The binder covers a face of a bacterial BolA family transcriptional regulator where a helix runs alongside a strand, with a loop joining the two. Arginines and histidines dot this surface, among nonpolar patches formed by valine, tyrosine and methionine. The binder itself is a helical miniprotein of 93 residues.

Target sequence: MYREPRGSVTRAGVNPEEMQKRIETAIPGASARVEGADRHFSAVVVAPAFEGRTRVEQHQMIYALFREEMASEEVHALALRTCTPAEREKETQNVAGHP

Starting binder sequence: SKIKRLKKRVKKYKKKAKKLEKEAAKAGKKPDEDPEIANELINLALPIRYQTVDIPELQKSLSPEEIEKFKPPKAAKGVLKYLEFVEKLLKKQ

This is the structural model for those sequences.
Amino acid sequence: MYREPRGSVTRAGVNPEEMQKRIETAIPGASARVEGADRHFSAVVVAPAFEGRTRVEQHQMIYALFREEMASEEVHALALRTCTPAEREKETQNVAGHP
Amino acid sequence: SKIKRLKKRVKKYKKKAKKLEKEAAKAGKKPDEDPEIANELINLALPIRYQTVDIPELQKSLSPEEIEKFKPPKAAKGVLKYLEFVEKLLKKQ
């Protein structure tokens, strides 16, 4: 039963749903999945805007959206995974082919 | 204080970065050649960047050469040295 729903309660102004909205609003075409609670979050972000950018640049695009919350530590930890839609599609196909 | 908390965090992240580089080396890879390891290393560096860049004491203490070192790493291979540099800056405070 490790997969029980998170019992987290949203903090004012910082929670997975609001973080997802901020990312998807600010980065054109982005699809974000954010999880976490208690100022510790992780996100998987897929966006065409990441094409041609380094991994560091991609992460900076997201961290810039939360600069104040990072400084105040309302976002204490934000672990990111970023990829383009093509990279995400290739991962899905490779996972199915790699048992 | 904020600086004291950041010193502890950077020390912890430095240890994690060393382990990640060793993991890549065991597989015969440089850090940037393993996408998962590269991602984890960058996840150690950029939070530290965004938690330290606005601290006035650190900004005022930088020599011209150190200004370049305080910029975020461009790739995973630079993360450990970046964390070492930031730790050194924090210890001066």
């Amino acid at each position: 039963m490790y997969r029980e729903p998170r019992g987290s309660v949203t903090r004012a102004g910082v929670n997975p749903e609001e973080m997802q909205k901020r990312i998807e609003t600010a980065i054109p075409g982005a699809s974000a999945r954010v999880e976490g609670a208690d100022r510790h979050f992780s996100a998987v972000v897929v966006a065409p805007a990441f094409e041609g950018r380094t991994r560091v640049e991609q992460h900076q695009m997201i961290y810039a959206l939360f600069r104040e919350e990072m400084a105040s530590e309302e976002v204490h930890a934000l672990a990111l995974r970023t990829c383009t839609p093509a990279e995400r599609e290739k991962e899905t196909q490779n996972v199915a082919g790699h048992p | 204080s904020k600086i004291k908390r950041l010193k502890k965090r950077v020390k912890k992240y430095k240890k994690k970065a060393k382990k990640l580089e060793k993991e890549a080396a065991k597989a015969g890879k440089k850090p940037d050649e393993d996408p998962e390891i590269a991602n984890e290393l960058i996840n150690l560096a950029l939070p530290i960047r965004y938690q330290t860049v606005d601290i006035p004491e650190l900004q005022k203490s930088l020599s011209p050469e150190e200004i370049e070192k305080f910029k975020p790493p461009k790739a995973a291979k630079g993360v450990l040295k970046y964390l070492e540099f930031v730790e050194k800056l924090l210890k001066k405070q």

At the start, the binder's second helix lies across the site, with Ile42, Leu46 and Tyr50 against the target's helix and Asn39 and Asn43 reaching the strand. Each mutant is compared with the reference, the best design up to that point, and the residues replaced are always the binder's. The structures and binding effects described here may be plausible, but all are computed rather than measured.

## Mutant 1: positions 38, 42 and 73

This mutant has lysine in place of Ala38, leucine in place of Ile42 and alanine in place of Pro73. Ile42 rests against the target's Arg55, Val56 and His59, while Ala38 only grazes Arg55 and Pro73 grazes Val56.

Predicted binding is greatly reduced, and no reliable model of the complex emerges. Lysine could be repelled by Arg55, but the three replacements cannot be judged separately.

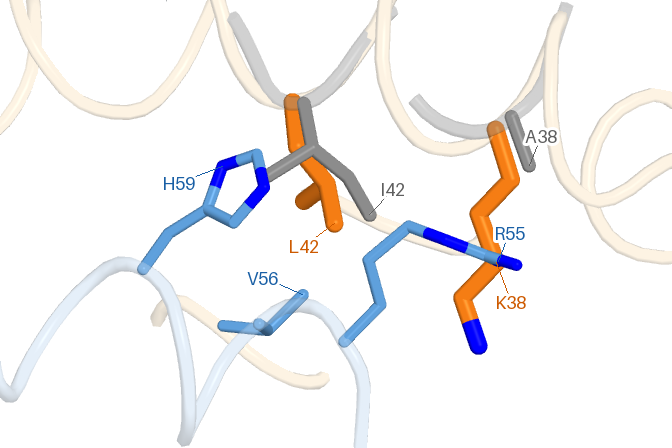
Leucine for Ile42 and lysine for Ala38, laid onto the reference's pose near Arg55, Val56 and His59, with old side chains gray, new ones orange and target residues blue. Only one of the repeated predictions is pictured each time, with dashes for its possible hydrogen bonds; some don't hold up in repeat predictions, and the text doesn't count them.

## Mutant 2: position 54

Glutamate goes in place of Asp54, a loop residue that forms a salt bridge with the target's Arg67.

Predicted affinity falls steeply. Glu54 hardly reaches Arg67, and the binder's Asn39 loses its contacts with Arg55 and the backbone of Leu80. Since the charge is the same, the extra length may be disturbing the loop or the way the binder sits.

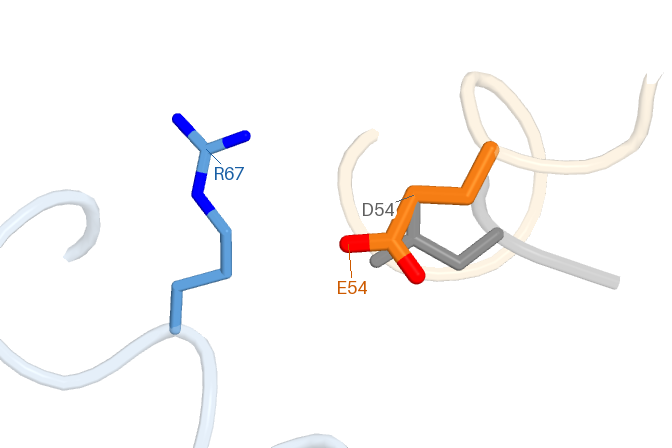
Glutamate for Asp54, with the target's Arg67.

## Mutant 3: positions 39 and 51

Here we have aspartate in place of Asn39 and lysine in place of Gln51. Asn39 lies against the target's Arg55 and hydrogen bonds to His59 and the Leu80 backbone. Gln51 touches Met70 and bonds to the His76 backbone.

The mutant is superior by the score and becomes the reference. Asp39 forms a salt bridge with the target's Arg55, keeps the bond to His59 and touches Arg81. Lys51 pairs with Glu73 and donates hydrogen bonds to the backbone of Met70, Val75 and His76. Each new charge meets its opposite, which probably outweighs the salt bridges lost from the binder's Arg5, Glu36 and Asp54, though neither replacement can claim the gain alone.

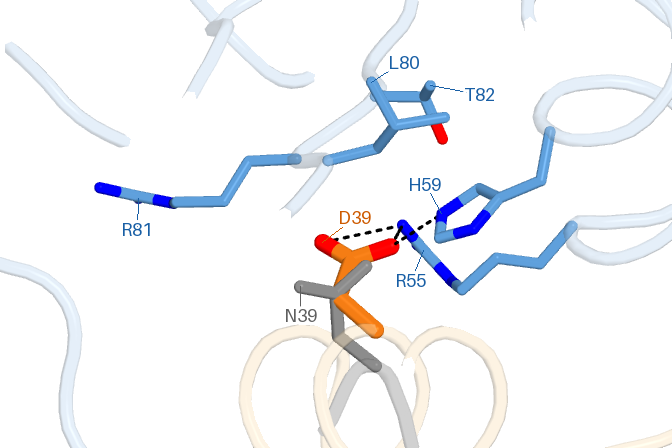
Aspartate for Asn39, among the target's Arg55, His59, Leu80 and Arg81.

## Mutant 4: position 36

Next comes glutamine in place of Glu36, which has no lasting contact with the target in the current reference.

Predicted binding is essentially unchanged, and the reference stays. Gln36 finds no partner either, suggesting that the negative charge here contributes little.

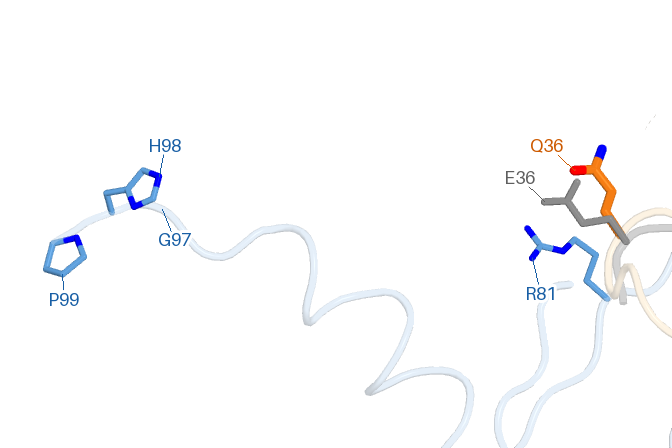
Glutamine for Glu36, near the target's Arg81 and His98.

## Mutant 5: positions 29 and 46

Leucine in place of Lys29 is paired with arginine in place of Leu46. Lys29 sits in a loop with no regular target contact, whereas Leu46 nestles among the target's Val56, His59, Gln60 and Tyr63.

The pair is predicted to be very harmful, and the binder cannot be placed with confidence. Burying a long, charged side chain where leucine fitted is the likelier cause, although the loop replacement may contribute.

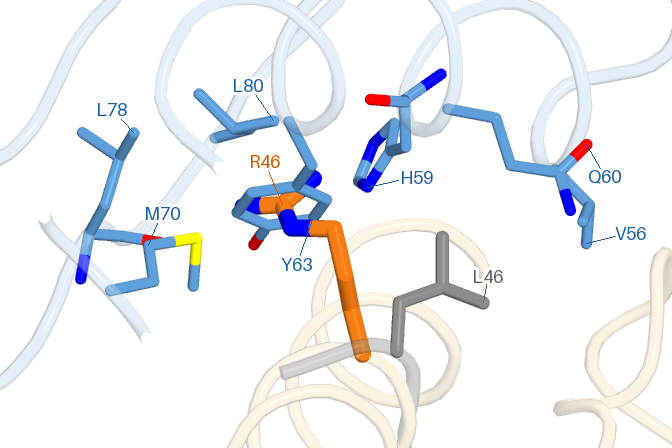
Arginine for Leu46, laid onto the reference's pose beside the target's Val56, His59, Gln60 and Tyr63.

## Mutant 6: position 43

The only replacement is leucine in place of Asn43. The asparagine lies against the target's Ala79 and hydrogen bonds to Tyr63 and the backbone of Leu80.

This is predicted to impair binding severely, leaving no trustworthy pose. Leucine is close to asparagine in size but its side chain cannot hydrogen bond, so it would probably cover polar groups on the target without satisfying them.

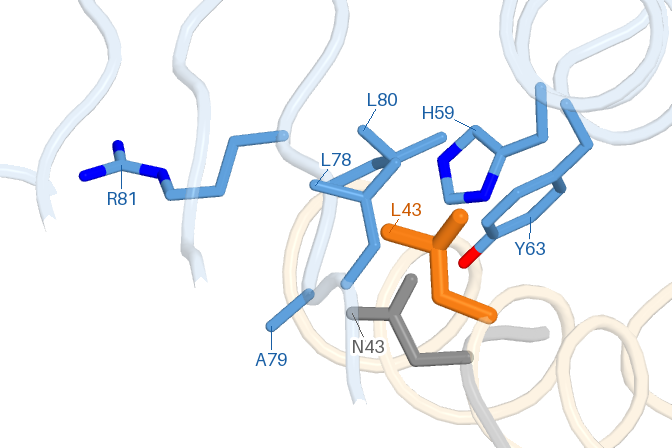
Leucine for Asn43, laid onto the reference's pose near the target's Tyr63, Ala79 and Leu80.

## Mutant 7: positions 36, 39 and 51

Aspartate in place of Glu36 accompanies two returns to the starting sequence, asparagine in place of Asp39 and glutamine in place of Lys51. Glu36 has no steady partner, while Asp39 pairs with the target's Arg55 and Lys51 with Glu73.

By the score, this mutant is far inferior. Both salt bridges disappear, although Asn39 bonds to the target's His59 and Thr82, and Gln51 to the His76 backbone. Asp36 gains a bridge to Arg81 but also approaches the like charge of Glu91. The result fits the idea that the charges at 39 and 51 matter, with Asp36 as a complication.

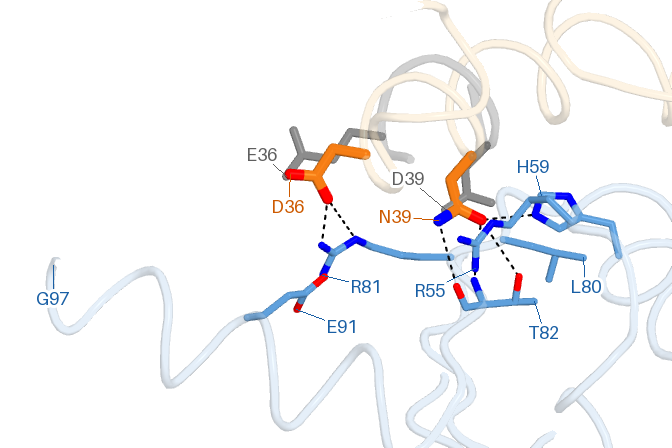
Asparagine for Asp39 and aspartate for Glu36, with the target's Arg55, His59, Arg81, Thr82 and Glu91.

## Mutant 8: position 36

This time there is tyrosine in place of Glu36, still without a regular partner on the target.

The replacement is predicted to be harmless, but no real gain, and is not kept. The ring settles on nothing, so there seems to be room here but little to grip.

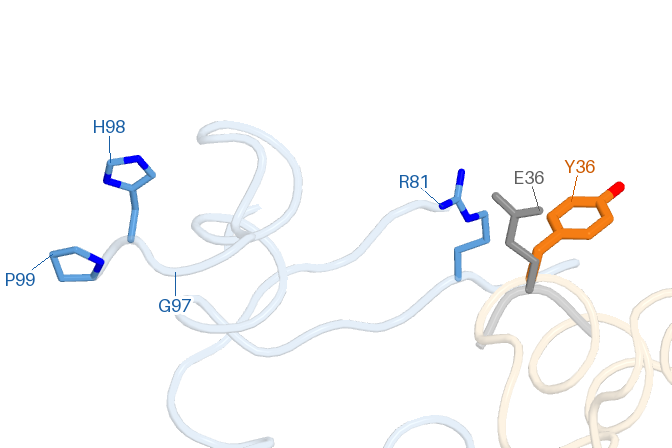
Tyrosine for Glu36, near the target's Arg81, His98 and Pro99.

## Mutant 9: position 38

Isoleucine goes in place of Ala38, whose methyl group just brushes the target's Arg55.

Predicted affinity falls, even though Ile38 now presses against Arg55. More contact need not help: the branched side chain may crowd an arginine that also serves as the partner of the binder's Asp39.

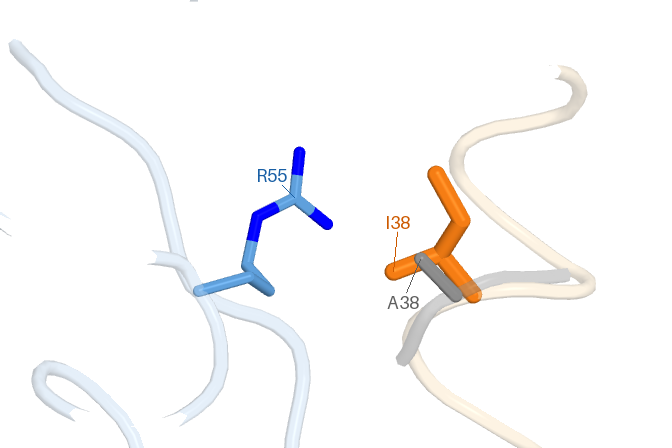
Isoleucine for Ala38, beside the target's Arg55.

## Mutant 10: positions 36 and 39

Two acids are exchanged, with lysine in place of Glu36 and leucine in place of Asp39. Glu36 is free of steady contacts, while Asp39 sits among the target's Arg55, His59 and Arg81.

Predicted binding is sharply reduced, with no dependable pose. Leucine can make neither the salt bridge nor the hydrogen bond of Asp39, and lysine adds positive charge near Arg81. Either or both could be responsible.

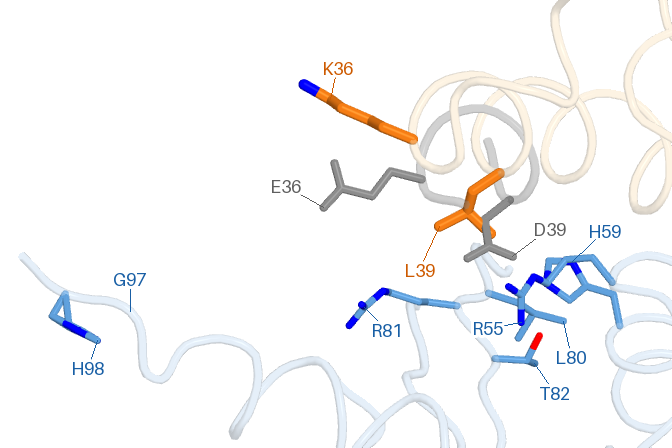
Leucine for Asp39 and lysine for Glu36, with the target's Arg55, His59 and Arg81.

## Mutant 11: positions 36, 39 and 75

The replacements are methionine in place of Glu36, phenylalanine in place of Asp39 and valine in place of Ala75. Of the old residues, only Asp39 is firmly engaged, through the target's Arg55, His59 and Arg81. Ala75 skims Val56, and Glu36 has no partner.

Together they are predicted to impair binding greatly, and the pose is again uncertain. As in the previous mutant, a nonpolar residue at 39 is the natural suspect, though it is not tested alone.

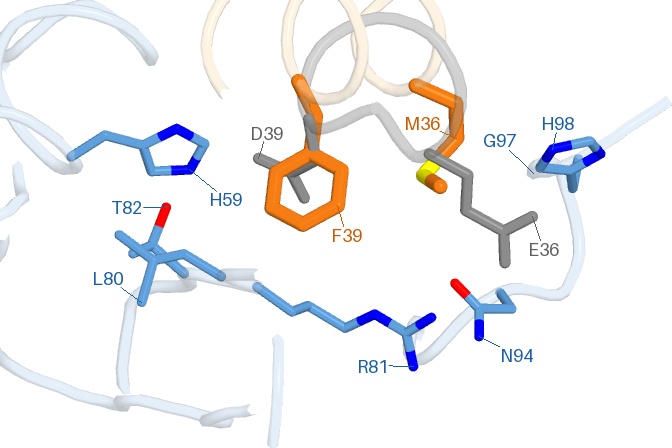
Phenylalanine for Asp39 and methionine for Glu36, near the target's His59, Leu80 and Arg81.

## Mutant 12: position 92

In the binder's last helix, arginine goes in place of Lys92, which makes no steady contact with the target.

The replacement is predicted to be helpful, and this mutant becomes the reference. Arg92 also stays clear of the target, so the contacts do not explain the gain.

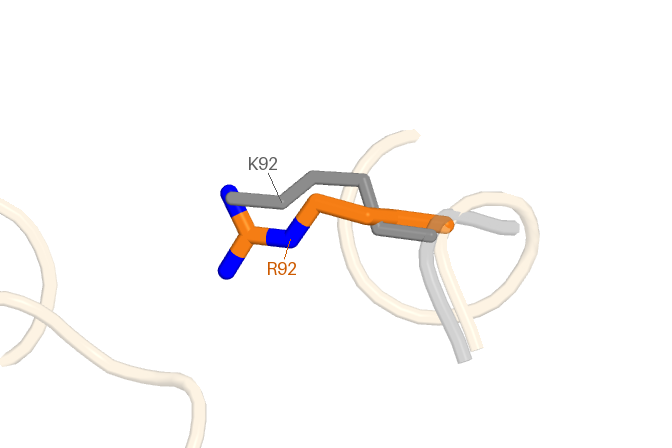
Arginine for Lys92, with no target residue close enough to draw.

## Mutant 13: position 51

This mutant carries alanine in place of Lys51, the residue that pairs with the target's Glu73 and bonds to the backbone of Met70, Val75 and His76.

Predicted binding is reduced. Ala51 reaches none of these partners, and the binder's Arg9 loses its hydrogen bond to His76. As a lone replacement, it shows that the lysine contributes, probably by fastening the target's loop.

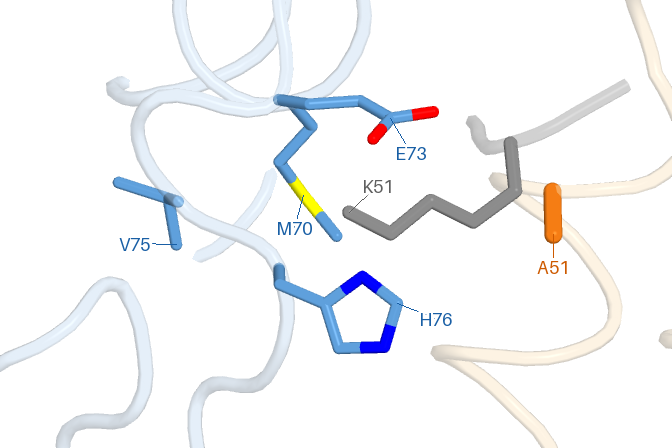
Alanine for Lys51, facing the target's Met70, Glu73, Val75 and His76.

## Mutant 14: position 74

Phenylalanine goes in place of Lys74, a loop residue in faint contact with the target's Thr54 and Val56.

The result is inferior by the score. The ring touches the same residues just as faintly, while the binder's Lys51 loses its packing against Glu73 and its bond to the His76 backbone. A small shift of the whole binder might be responsible.

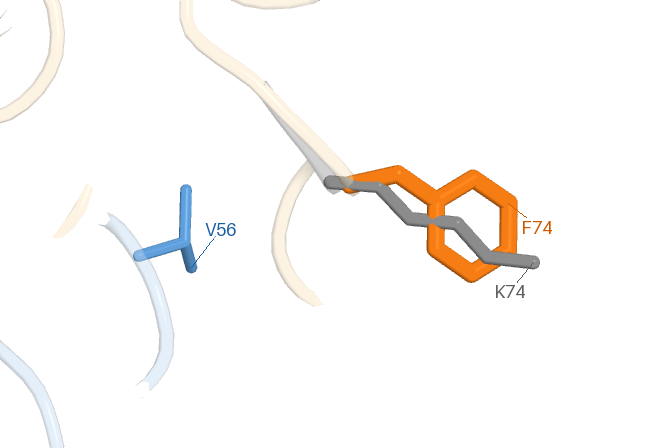
Phenylalanine for Lys74, near the target's Val56.

## Mutant 15: positions 51 and 73

Histidine in place of Lys51 comes with leucine in place of Pro73. The lysine holds the target's loop through its backbone and Glu73, and the proline lightly touches Val56.

Predicted affinity falls. Leu73 packs against the target's Val56, and His51 keeps backbone bonds to Met70 and His76, but the Val75 bond and the salt bridge are gone. Shorter and mostly neutral, histidine is probably a poor substitute for lysine, although losing the proline may also matter.

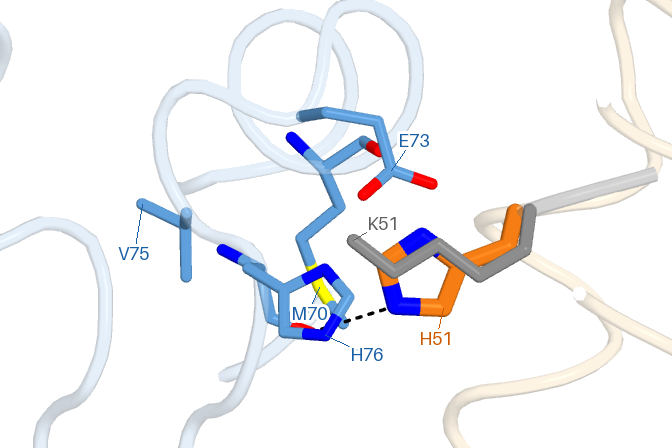
Histidine for Lys51, with the target's Met70, Glu73, Val75 and His76.

## Mutant 16: positions 35, 47 and 49

The second helix receives aspartate in place of Pro35, isoleucine in place of Pro47 and tyrosine in place of Arg49. Pro35 grazes the target's Arg55, Pro47 lies on Tyr63 and Met70, and Arg49 has no steady target contact.

Predicted binding is improved, and all three carry forward in the new reference. Asp35 adds a salt bridge to the target's Arg55, Ile47 covers the same patch as the proline, and Tyr49 stays out of contact. The binder's Arg9 engages His76 more fully and Asn43 gains a bond to His59, while Leu46 loses touch with Val56. The added acid and the removal of a mid-helix proline are both plausible reasons, but neither is isolated.

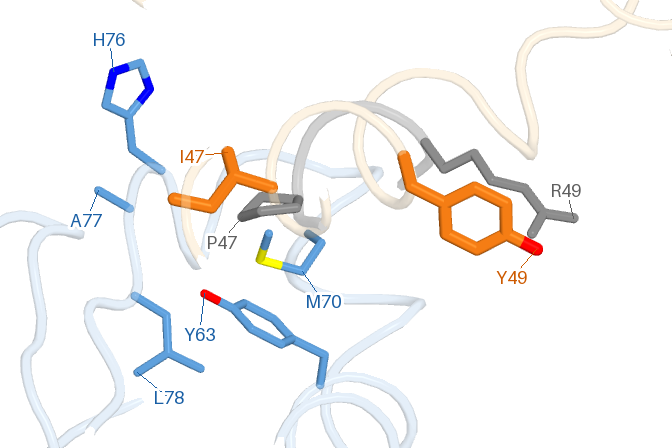
Isoleucine for Pro47 and tyrosine for Arg49, with the target's Tyr63, Met70 and Leu78.

## Mutant 17: position 42

Leucine in place of Ile42 returns, now by itself. The isoleucine contacts the target's Arg55, Val56 and His59.

Predicted binding is about the same, so Ile42 stays. Leu42 keeps Arg55 and Val56 but leaves His59, and the binder's Asp39 gains a salt bridge to Arg81. Either isomer seems to fit, which points toward the other replacements in the first mutant, although the surrounding sequence has since changed.

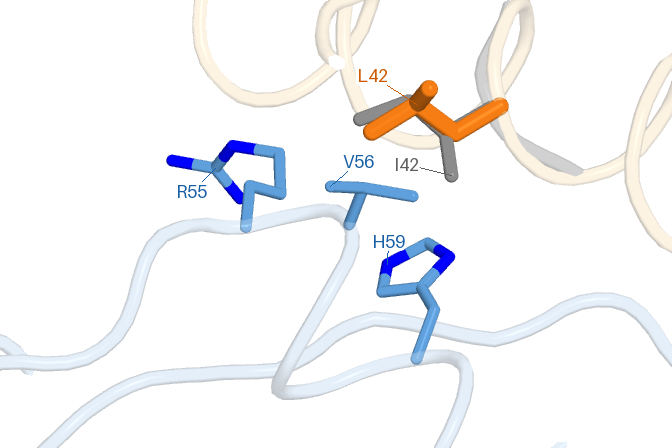
Leucine for Ile42, against the target's Arg55, Val56 and His59.

## Mutant 18: position 53

Alanine goes in place of Val53, a loop residue that only brushes the target's Arg67.

The replacement is predicted to be harmless, and the reference is retained. Ala53 brushes Arg67 too, so valine's extra bulk appears to do little at the interface.

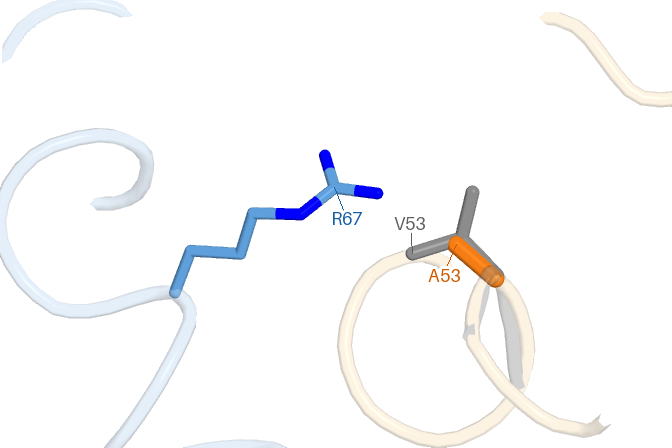
Alanine for Val53, near the target's Arg67.

## Mutant 19: positions 9, 38 and 54

This mutant has lysine in place of Arg9, glycine in place of Ala38 and glycine in place of Asp54. Arg9 lies against the target's His76 and bonds to its side chain and backbone. Ala38 grazes Arg55, and Asp54 has regained its salt bridge to Arg67.

Predicted affinity falls a long way. Lys9 keeps only the bond to the His76 side chain, Gly38 still skims Arg55, and Gly54 lets go of Arg67. The binder's Asp39 and Lys51 also lose some packing, though Asp39 gains a bridge to Arg81. Lost contacts and the flexibility of two glycines may share the blame.

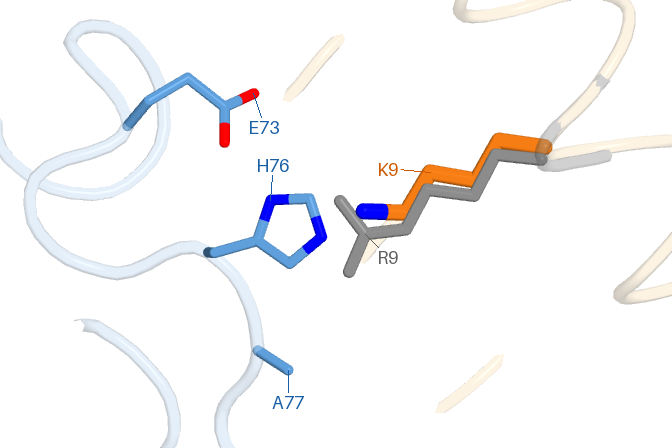
Lysine for Arg9, near the target's Glu73, His76 and Ala77.

## What this target wants from a binder

The best design is mutant 16, which carries Asp35, Asp39, Ile47, Tyr49, Lys51 and Arg92. It is far superior to the start by the score, and its interface is modelled with confidence.

Final binder sequence: SKIKRLKKRVKKYKKKAKKLEKEAAKAGKKPDEDDEIADELINLALIIYYKTVDIPELQKSLSPEEIEKFKPPKAAKGVLKYLEFVEKLLKRQ

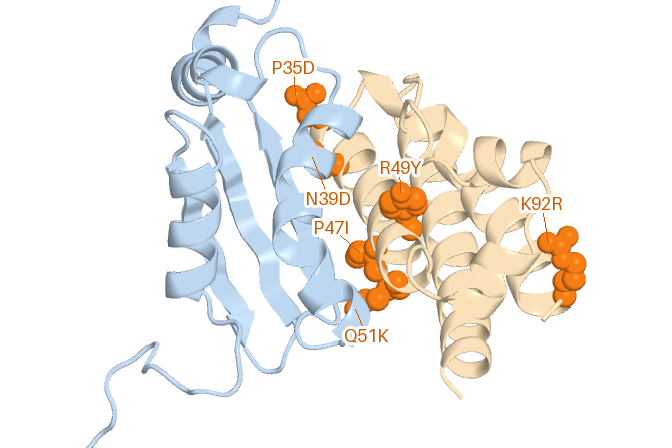
The final complex, with the target pale blue, the binder pale orange and side chains that differ from the start as orange spheres.

The predictions favor a helix with a largely nonpolar middle and matching charges on either side. In the middle, the binder's Ile42, Leu46, Ile47 and Tyr50 cover the target's helix from Arg55 to Met70, with leucine also acceptable at 42. Position 43 needs to be polar, and asparagine there bonds to the target's His59, Tyr63 and Leu80 backbone.

On one side, the favored designs put aspartates at 35 and 39 against the target's Arg55. On the other, they use lysine at 51 for Glu73 and the loop backbone, a short acid at 54 for Arg67, and arginine at 9 for His76. The evidence is most direct for Asn43, Lys51 and Asp54, each of which was replaced alone. Positions 36 and 53 tolerate the single replacements tried, and the predicted benefit of Arg92 remains unexplained.

The predictions argue against a nonpolar residue at 43, a shorter one at 51, a longer acid at 54, added bulk at 38 and phenylalanine at 74. On the less certain evidence of combined replacements, they also discourage nonpolar residues at 39 and a buried charge at 46.